# Fitting a nanobody to the YwiB beta-barrel

This site on YwiB, a beta-barrel protein from a Clostridiales bacterium, posed a mixed chemical problem. Aromatic and aliphatic side chains lay among polar and charged ones, so a binder had to cover greasy surface without stranding groups that needed hydrogen bonds. All structures and binding outcomes here came from computation, not experiment.

Target: MRLVTMGTLTGENDTWKLRYEENQSDTKEKRRVTMTMDGGVVTMARDGSWGTNMVFRQGRRFETSYTTPFGSFGMGIFPTQVNYKVEDSGDGEIALRYQLDIQGQFTSVNDLKISFSPNNRA

Starting nanobody: DVQLVESGGGLVQPGGSLRLSCAASGFTFSEARMGWFRQAPGKEREFIGAINPRGNFAWYAYSEKGRFTISRDNSKNTLYLQMNSLRPEDTAVYYCAAELFNFPLLWPTVYWGQGTLVTVSS

Co-folded model of the target and the binder:
């Protein structure tokens, strides 16, 4: 799956925040996604009706839950790779590889890459 | 694109039985959580129950326990709802729903069918 959107990057001194919006398929409501990069740890937060917060620390399992109309479900994230780089130019990348379990059952190994670059018209 | 088409609704007498079907397309059916909801006139949509992707575990709203059975046939991309001992208060539009989890983005999306009307009246 591939998504291209506009966002903002803020931060300094190896602490970065990347914010962008994405549309929900069934509504005109936009959901805000906030990614933080600090001390080798990446966090991902979504607000809205089914907002989620995830913490990606390499080698450490993060447990959370999510709620849908179907109910509330446990989710475990075990990152095996957590890397990011932000250049002085504002170009950067976040690369995550993690194992996912849902309700305690192993589900998948996922790769997530987010690439970003400056927009000269901003 | 995801499509969910319910069928099997109609008029039934109190104490009767009815089997609803939901034909699914546009996604990998065997990987989705599937569920049934209903909406009576003037009321909010309410959860009936759901079934896991493999079809070997189902869970139900407390009020519907024992009268309704959810099953699925992954070879036919079809979800079923068996309703027994029907009562006038079961009169509603019944909706099929699919939960697709975007694992790279950790974002659940729920897709809805158009609904099929069930009327329980003497």
């Amino acid at each position: 799956m591939r998504l291209v959107t506009m966002g903002t990057l803020t931060g300094e001194n190896d602490t970065w925040k990347l914010r962008y919006e994405e549309n929900q398929s069934d509504t005109k409501e936009k959901r805000r996604v906030t990614m933080t990069m600090d001390g080798g740890v990446v966090t991902m937060a979504r607000d809205g009706s089914w907002g989620t917060n995830m913490v990606f620390r390499q080698g450490r399992r993060f447990e959370t839950s999510y709620t849908t109309p179907f109910g509330s479900f446990g989710m475990g994230i075990f990152p095996t790779q957590v890397n990011y780089k932000v250049e002085d130019s504002g170009d950067g990348e976040i690369a995550l590889r993690y194992q996912l379990d849902i309700q305690g059952q192993f589900t998948s190994v996922n790769d997530l890459k987010i690439s970003f670059s400056p927009n000269n018209r901003a | 694109d995801v499509q969910l088409v319910e069928s099997g609704g109609g008029l039934v007498q109190p104490g009767g039985s009815l089997r609803l079907s939901c034909a699914a397309s546009g996604f990998t059916f065997s990987e989705a959580r599937m569920g049934w909801f209903r909406q009576a006139p003037g009321k909010e949509r309410e959860f009936i129950g759901a079934i896991n992707p493999r079809g070997n575990f189902a869970w139900y709203a407390y009020s519907e326990k024992g009268r309704f059975t959810i099953s699925r046939d992954n070879s036919k991309n079809t979800l079923y709802l068996q309703m027994n001992s029907l009562r006038p208060e079961d009169t509603a539009v019944y909706y099929c729903a699919a939960e697709l989890f975007n694992f790279p983005l950790l974002w659940p999306t729920v897709y809805w069918g158009q609904g099929t009307l069930v009327t329980v009246s003497s």

Residues were numbered sequentially along each chain, not by an antibody scheme. Initially, the nanobody's CDR3 loop lay across the target's strands, while framework and CDR residues surrounded Phe70 on a target loop. Each design was compared with its parent, the best sequence so far.

## Design 1: A97Y+L106D+Y111N

In CDR3, Ala97 touched target Phe70, and Tyr111 had no steady partner. Leu106 nestled among target Met54, Phe56, Tyr98 and Leu100, its backbone hydrogen-bonded to Arg46. Predicted binding was far weaker, and no reliable pose emerged. Burying an aspartate among hydrophobic residues was plausibly costly, though the mutations were not separated.

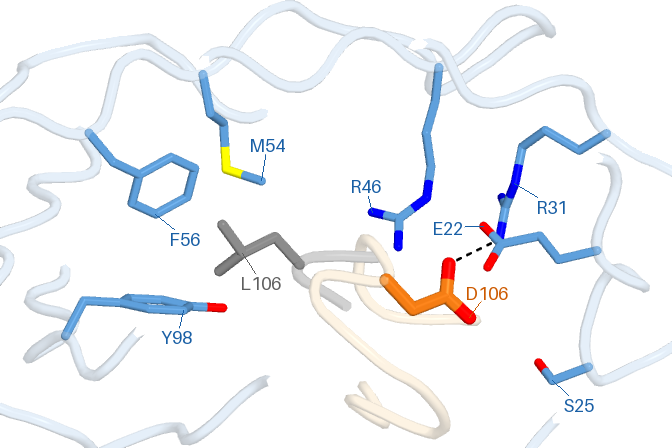
L106D (old side chain gray, new orange) is shown with target residues in blue, including Arg46, Met54, Phe56 and Tyr98. These views use one predicted model apiece and draw its polar contacts as dashes; the discussion ignores those that don't recur across predictions.

## Design 2: W107Y

Trp107 in CDR3 lay against target Arg31 and Arg46. Tyrosine was predicted to improve binding and was carried forward. It kept both arginine contacts and added packing and a hydrogen bond with target Gln24, suggesting that a smaller, hydroxyl-bearing ring suited this polar patch.

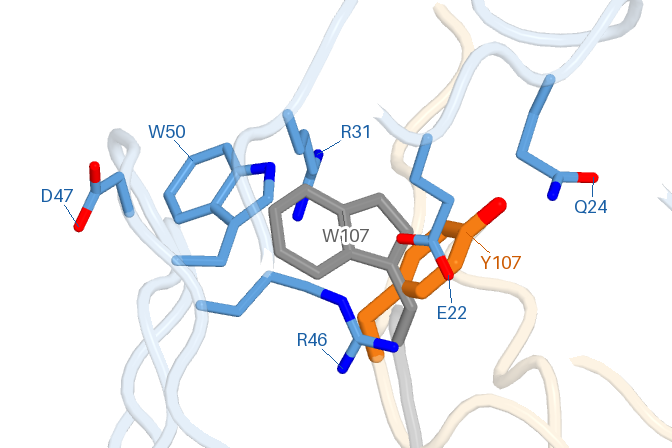
W107Y is shown near target Gln24, Arg31 and Arg46.

## Design 3: A98Y+V110Y

Ala98 only grazed target Phe70, while Val110, also in CDR3, rested against it. The predicted effect was strongly negative, and the complex could not be modelled confidently. The added rings may have crowded the target loop.

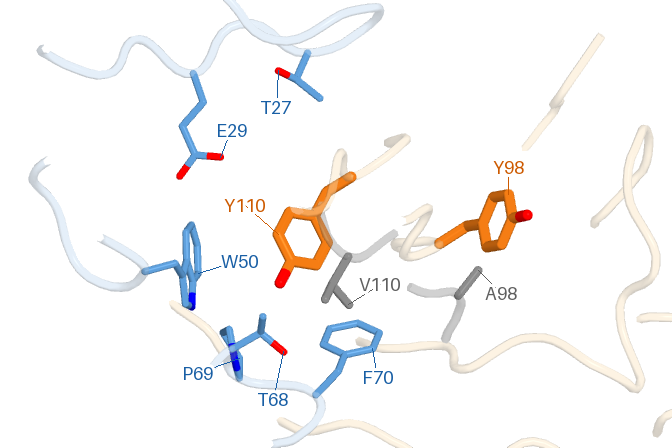
A98Y and V110Y appear with target Trp50, Thr68, Pro69 and Phe70.

## Design 4: A97T+P108G

Ala97 met target Phe70, and CDR3's Pro108 sat against target Trp50, Tyr66 and Thr68. The pair was predicted to impair binding. Thr97 retained its contact, but Gly108 replaced the proline's packing with a backbone hydrogen bond to Trp50. Binder Phe101 and Leu106 also lost hydrophobic contacts, perhaps because glycine loosened the loop.

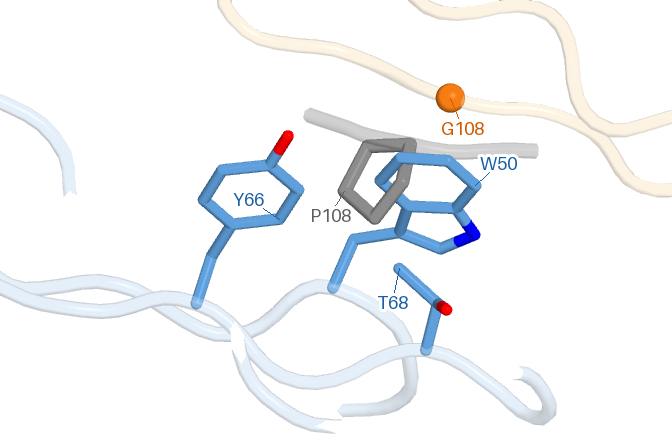
P108G is shown beside target Trp50, Tyr66 and Thr68.

## Design 5: A97Y

Ala97, next to target Phe70, was changed alone. Predicted binding was much weaker, with no dependable pose. There was probably no room for a ring here, and this mutation could have accounted for design 1 without any contribution from the aspartate.

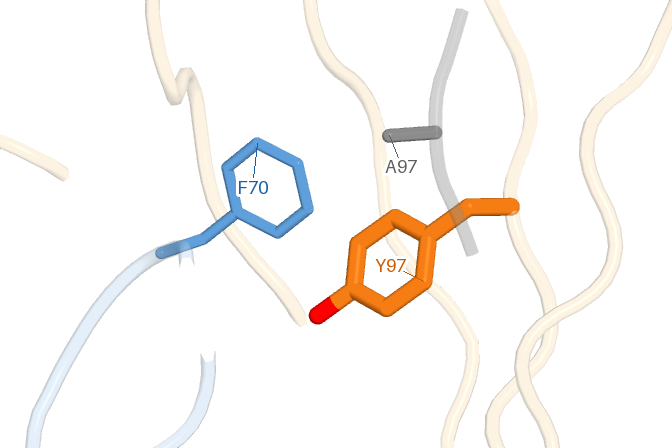
A97Y is shown with target Phe70.

## Design 6: W59Y+V110G

Trp59 in CDR2 hydrogen-bonded to the backbone of target Phe70 and leaned on Phe73, while binder Val110 touched Phe70. The mutations were predicted to impair binding severely, leaving the pose uncertain. Both reduced side-chain size and may have opened the enclosure around the target loop.

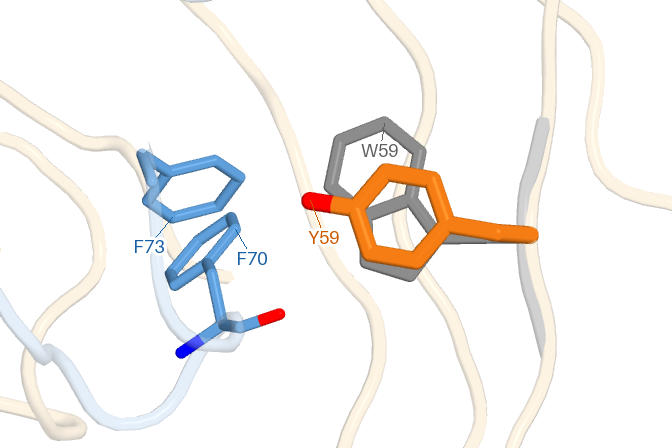
W59Y, overlaid on the parent's pose, appears with target Phe70 and Phe73.

## Design 7: G55N+P104V

Gly55 in CDR2 had no lasting contact, and Pro104 in CDR3 made a backbone hydrogen bond to target Tyr98. Predicted binding was stronger, and this became the parent. Val104 preserved that bond and reached target Asn110 and Leu112, whereas Asn55 found no steady partner. The added packing was the likelier cause, although neither mutation was tested alone.

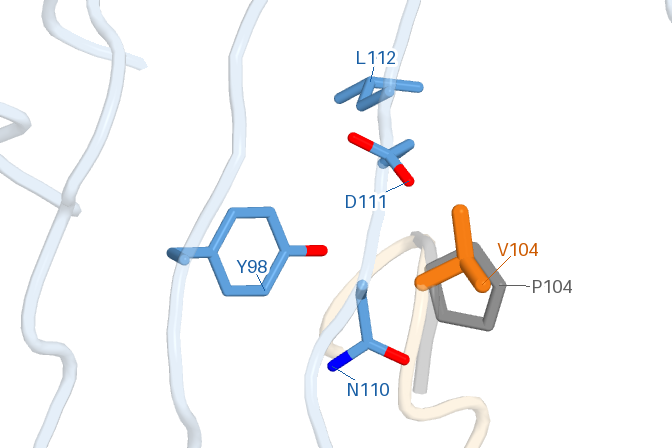
P104V is shown among target Tyr98, Asn110, Asp111 and Leu112.

## Design 8: R33L+F101W

Arg33 in CDR1 hydrogen-bonded to target Tyr66 and lay along Phe70 and Phe73. CDR3's Phe101 touched target Tyr66, Met75 and Ile102. The predicted effect was negative. Leu33 kept only Phe70, and Trp101 gained no partners for its extra bulk. Binder Phe103 lost several interactions, possibly displaced by the larger ring.

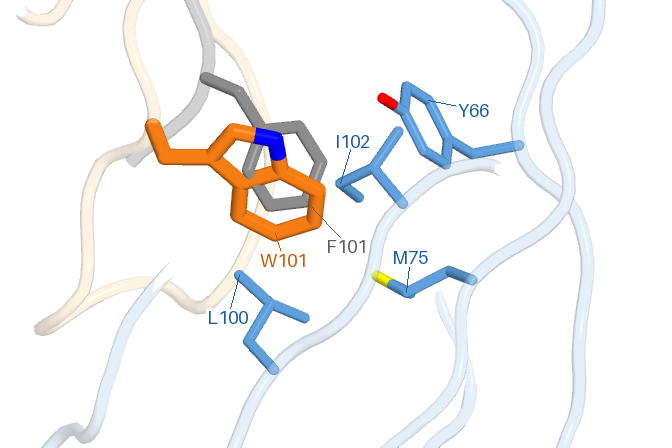
F101W is shown with target Tyr66, Met75, Leu100 and Ile102.

## Design 9: R33Y+E99L+F103H

Arg33 still contacted target Tyr66, Phe70 and Phe73. In CDR3, Glu99 hydrogen-bonded to target Thr68 and touched Phe70. Binder Phe103 covered target Leu100, Ile102 and Thr107, with backbone bonds to Tyr98 and Asn110. The combination was predicted to improve binding, and all three mutations were kept.

Tyr33 lay against target Phe70, Phe73 and Ile102, and Leu99 against target Thr68, Phe70 and Phe73. His103 gained a hydrogen bond to target Ser108. Uncharged side chains probably suited the phenylalanine patch, and histidine the more polar strand, but the credit could not be divided.

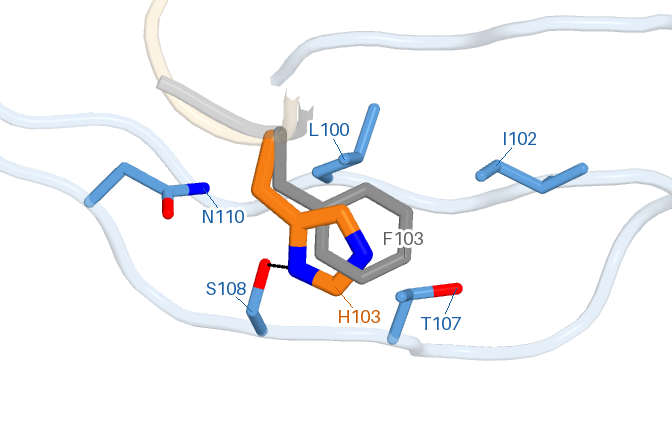
F103H appears beside target Leu100, Thr107, Ser108 and Asn110.

## Design 10: Y33F+F101G

Tyr33 touched target Phe70, Phe73 and Ile102, and binder Phe101 covered target Phe73, Met75 and Ile102. Predicted binding was far weaker, without a credible pose. Deleting an entire ring likely mattered more than removing a hydroxyl.

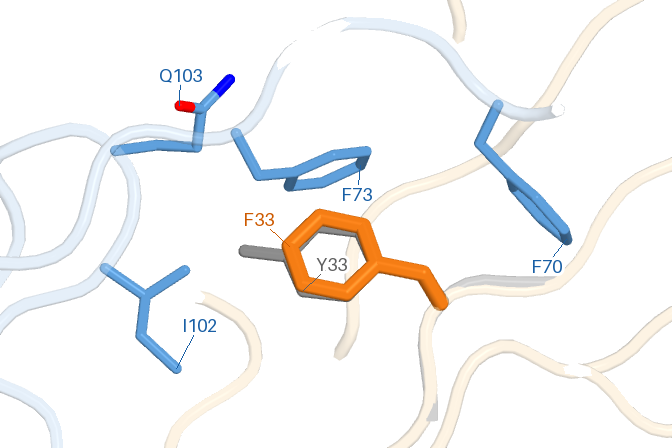
Y33F, placed on the parent's pose, is shown with target Phe70, Phe73, Ile102 and Gln103.

## Design 11: W59L+Y107S

Trp59 engaged target Phe73 and the Phe70 backbone, while Tyr107 rested on target Gln24 and Arg46. The pair had a large negative predicted effect. Leu59 lost steady contact, although Ser107 hydrogen-bonded to target Arg31 and touched Arg46 and Tyr66. The new bond apparently could not compensate for the missing aromatic surfaces.

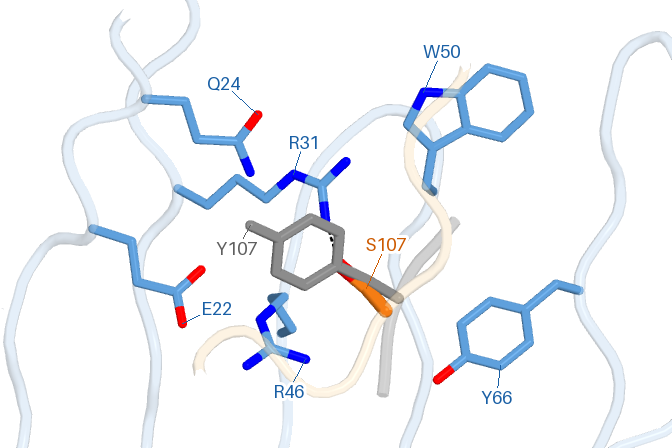
Y107S is shown near target Gln24, Arg31, Arg46 and Tyr66.

## Design 12: N55S+A98L+V104I

In this parent, Asn55 hydrogen-bonded to target Gln105, and Ala98 brushed target Phe70. Val104 contacted target Tyr98, Asn110 and Leu112. The changes were predicted to impair binding greatly. Ser55 lost its bond, Ile104 lost Leu112, and Leu98 still scarcely reached Phe70. The larger aliphatic groups may have disturbed the loop's fit.

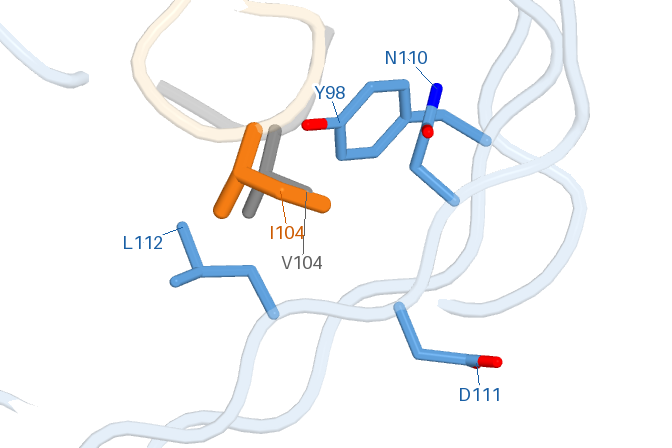
V104I appears with target Tyr98, Asn110, Asp111 and Leu112.

## Design 13: Y107N

Tyr107, lying against target Gln24 and Arg46, was replaced alone. Predicted binding became much weaker. Asn107 kept only Arg46, and binder His103, Val104 and Pro108 lost contacts too. Polarity alone seemed insufficient, and the ring may have helped position the surrounding loop.

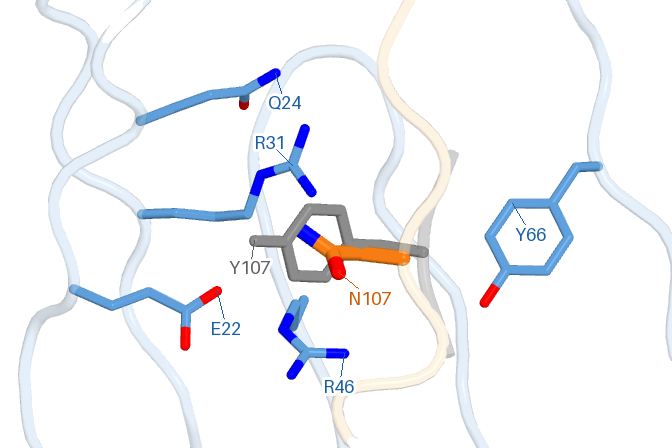
Y107N is shown with target Gln24, Arg31 and Arg46.

## Design 14: Y107L+P108A

Tyr107 met target Gln24 and Arg46, while Pro108 touched target Trp50 and Tyr66, its backbone bonded to Trp50. The predicted effect was sharply negative. Leu107 lost Gln24, and Ala108 gave up Trp50, bonding through its backbone to Tyr66 instead. Either loss could have contributed.

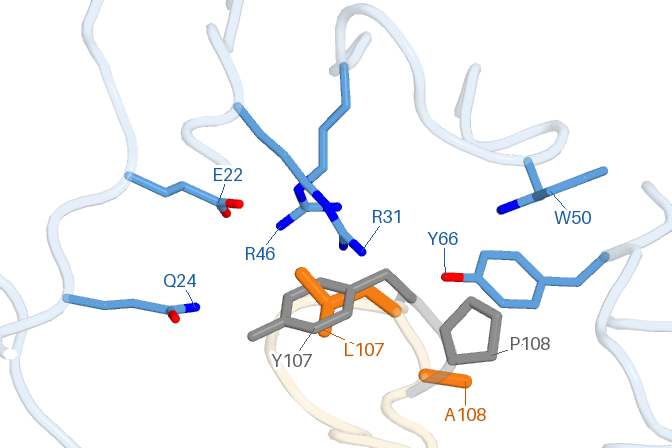
Y107L and P108A appear among target Gln24, Arg46, Trp50 and Tyr66.

## Design 15: H103T+V104P+P108A

His103 engaged target Leu100, Thr107, Ser108 and Asn110. Val104 met target Tyr98, Asn110 and Leu112, and Pro108 met target Trp50 and Tyr66. Together the mutations were predicted to impair binding heavily. Thr103 and Ala108 formed new hydrogen bonds, but the mutated positions no longer reached target Thr107, Ser108, Leu112 or Trp50. Lost packing probably outweighed the polar gains.

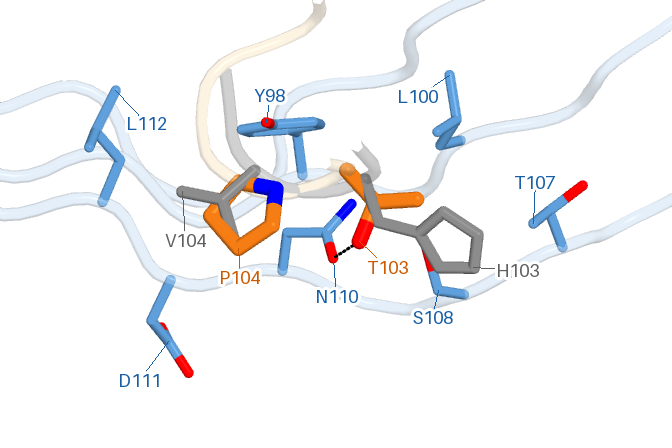
H103T and V104P are shown with target Tyr98, Leu100, Ser108, Asn110 and Leu112.

## Design 16: Y107M+Y111A

Tyr107 lay on target Gln24 and Arg46, and Tyr111 now touched and hydrogen-bonded to target Asp26. Predicted binding was far weaker. Met107 shifted to target Arg31 and Trp50, and Ala111 had no steady partner. Both tyrosines may have helped hold this polar side of the site.

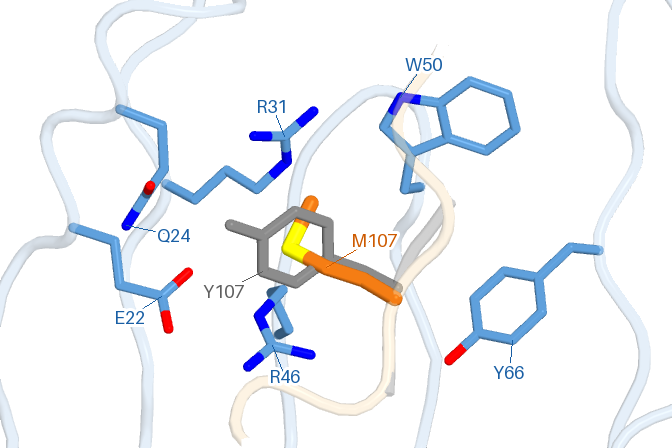
Y107M is shown near target Gln24, Arg31, Arg46 and Trp50.

## The resulting nanobody: R33Y+G55N+E99L+F103H+P104V+W107Y

Design 9 was the best overall, with a confidently modelled interface and far stronger predicted binding than the start.

Final sequence: DVQLVESGGGLVQPGGSLRLSCAASGFTFSEAYMGWFRQAPGKEREFIGAINPRNNFAWYAYSEKGRFTISRDNSKNTLYLQMNSLRPEDTAVYYCAALLFNHVLLYPTVYWGQGTLVTVSS

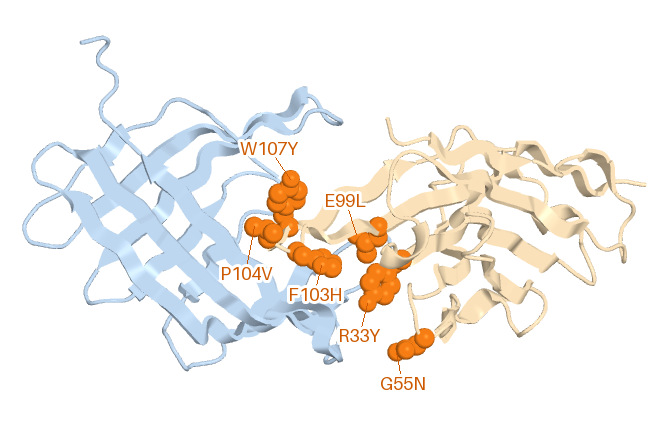
The whole complex is shown with the target pale blue, the binder pale orange and the mutated side chains as orange spheres.

## What this target wanted from a binder

The predictions favored an uncharged enclosure around target Phe70 and Phe73, built from binder Tyr33, Phe37, Phe47, Trp59, Leu99 and Phe101, with small alanines at 97 and 98.

Along the strands, they favored a polar ring at binder position 103 near target Ser108, a compact valine at 104 against target Leu112, and proline at 108 against target Trp50 and Tyr66. Binder Leu106 occupied the hydrophobic patch around target Met54 and Phe56, while Asn55 and Tyr111 supplied hydrogen bonds to target Gln105 and Asp26, respectively. Most of these preferences rested on contacts or combined mutations. The clearest was tyrosine at 107, which outperformed both tryptophan and asparagine in single changes.

The predictions argued against a large ring at binder position 97 and, less directly, against bulk at 98, charge at 106, and trading ring contacts for extra hydrogen bonds.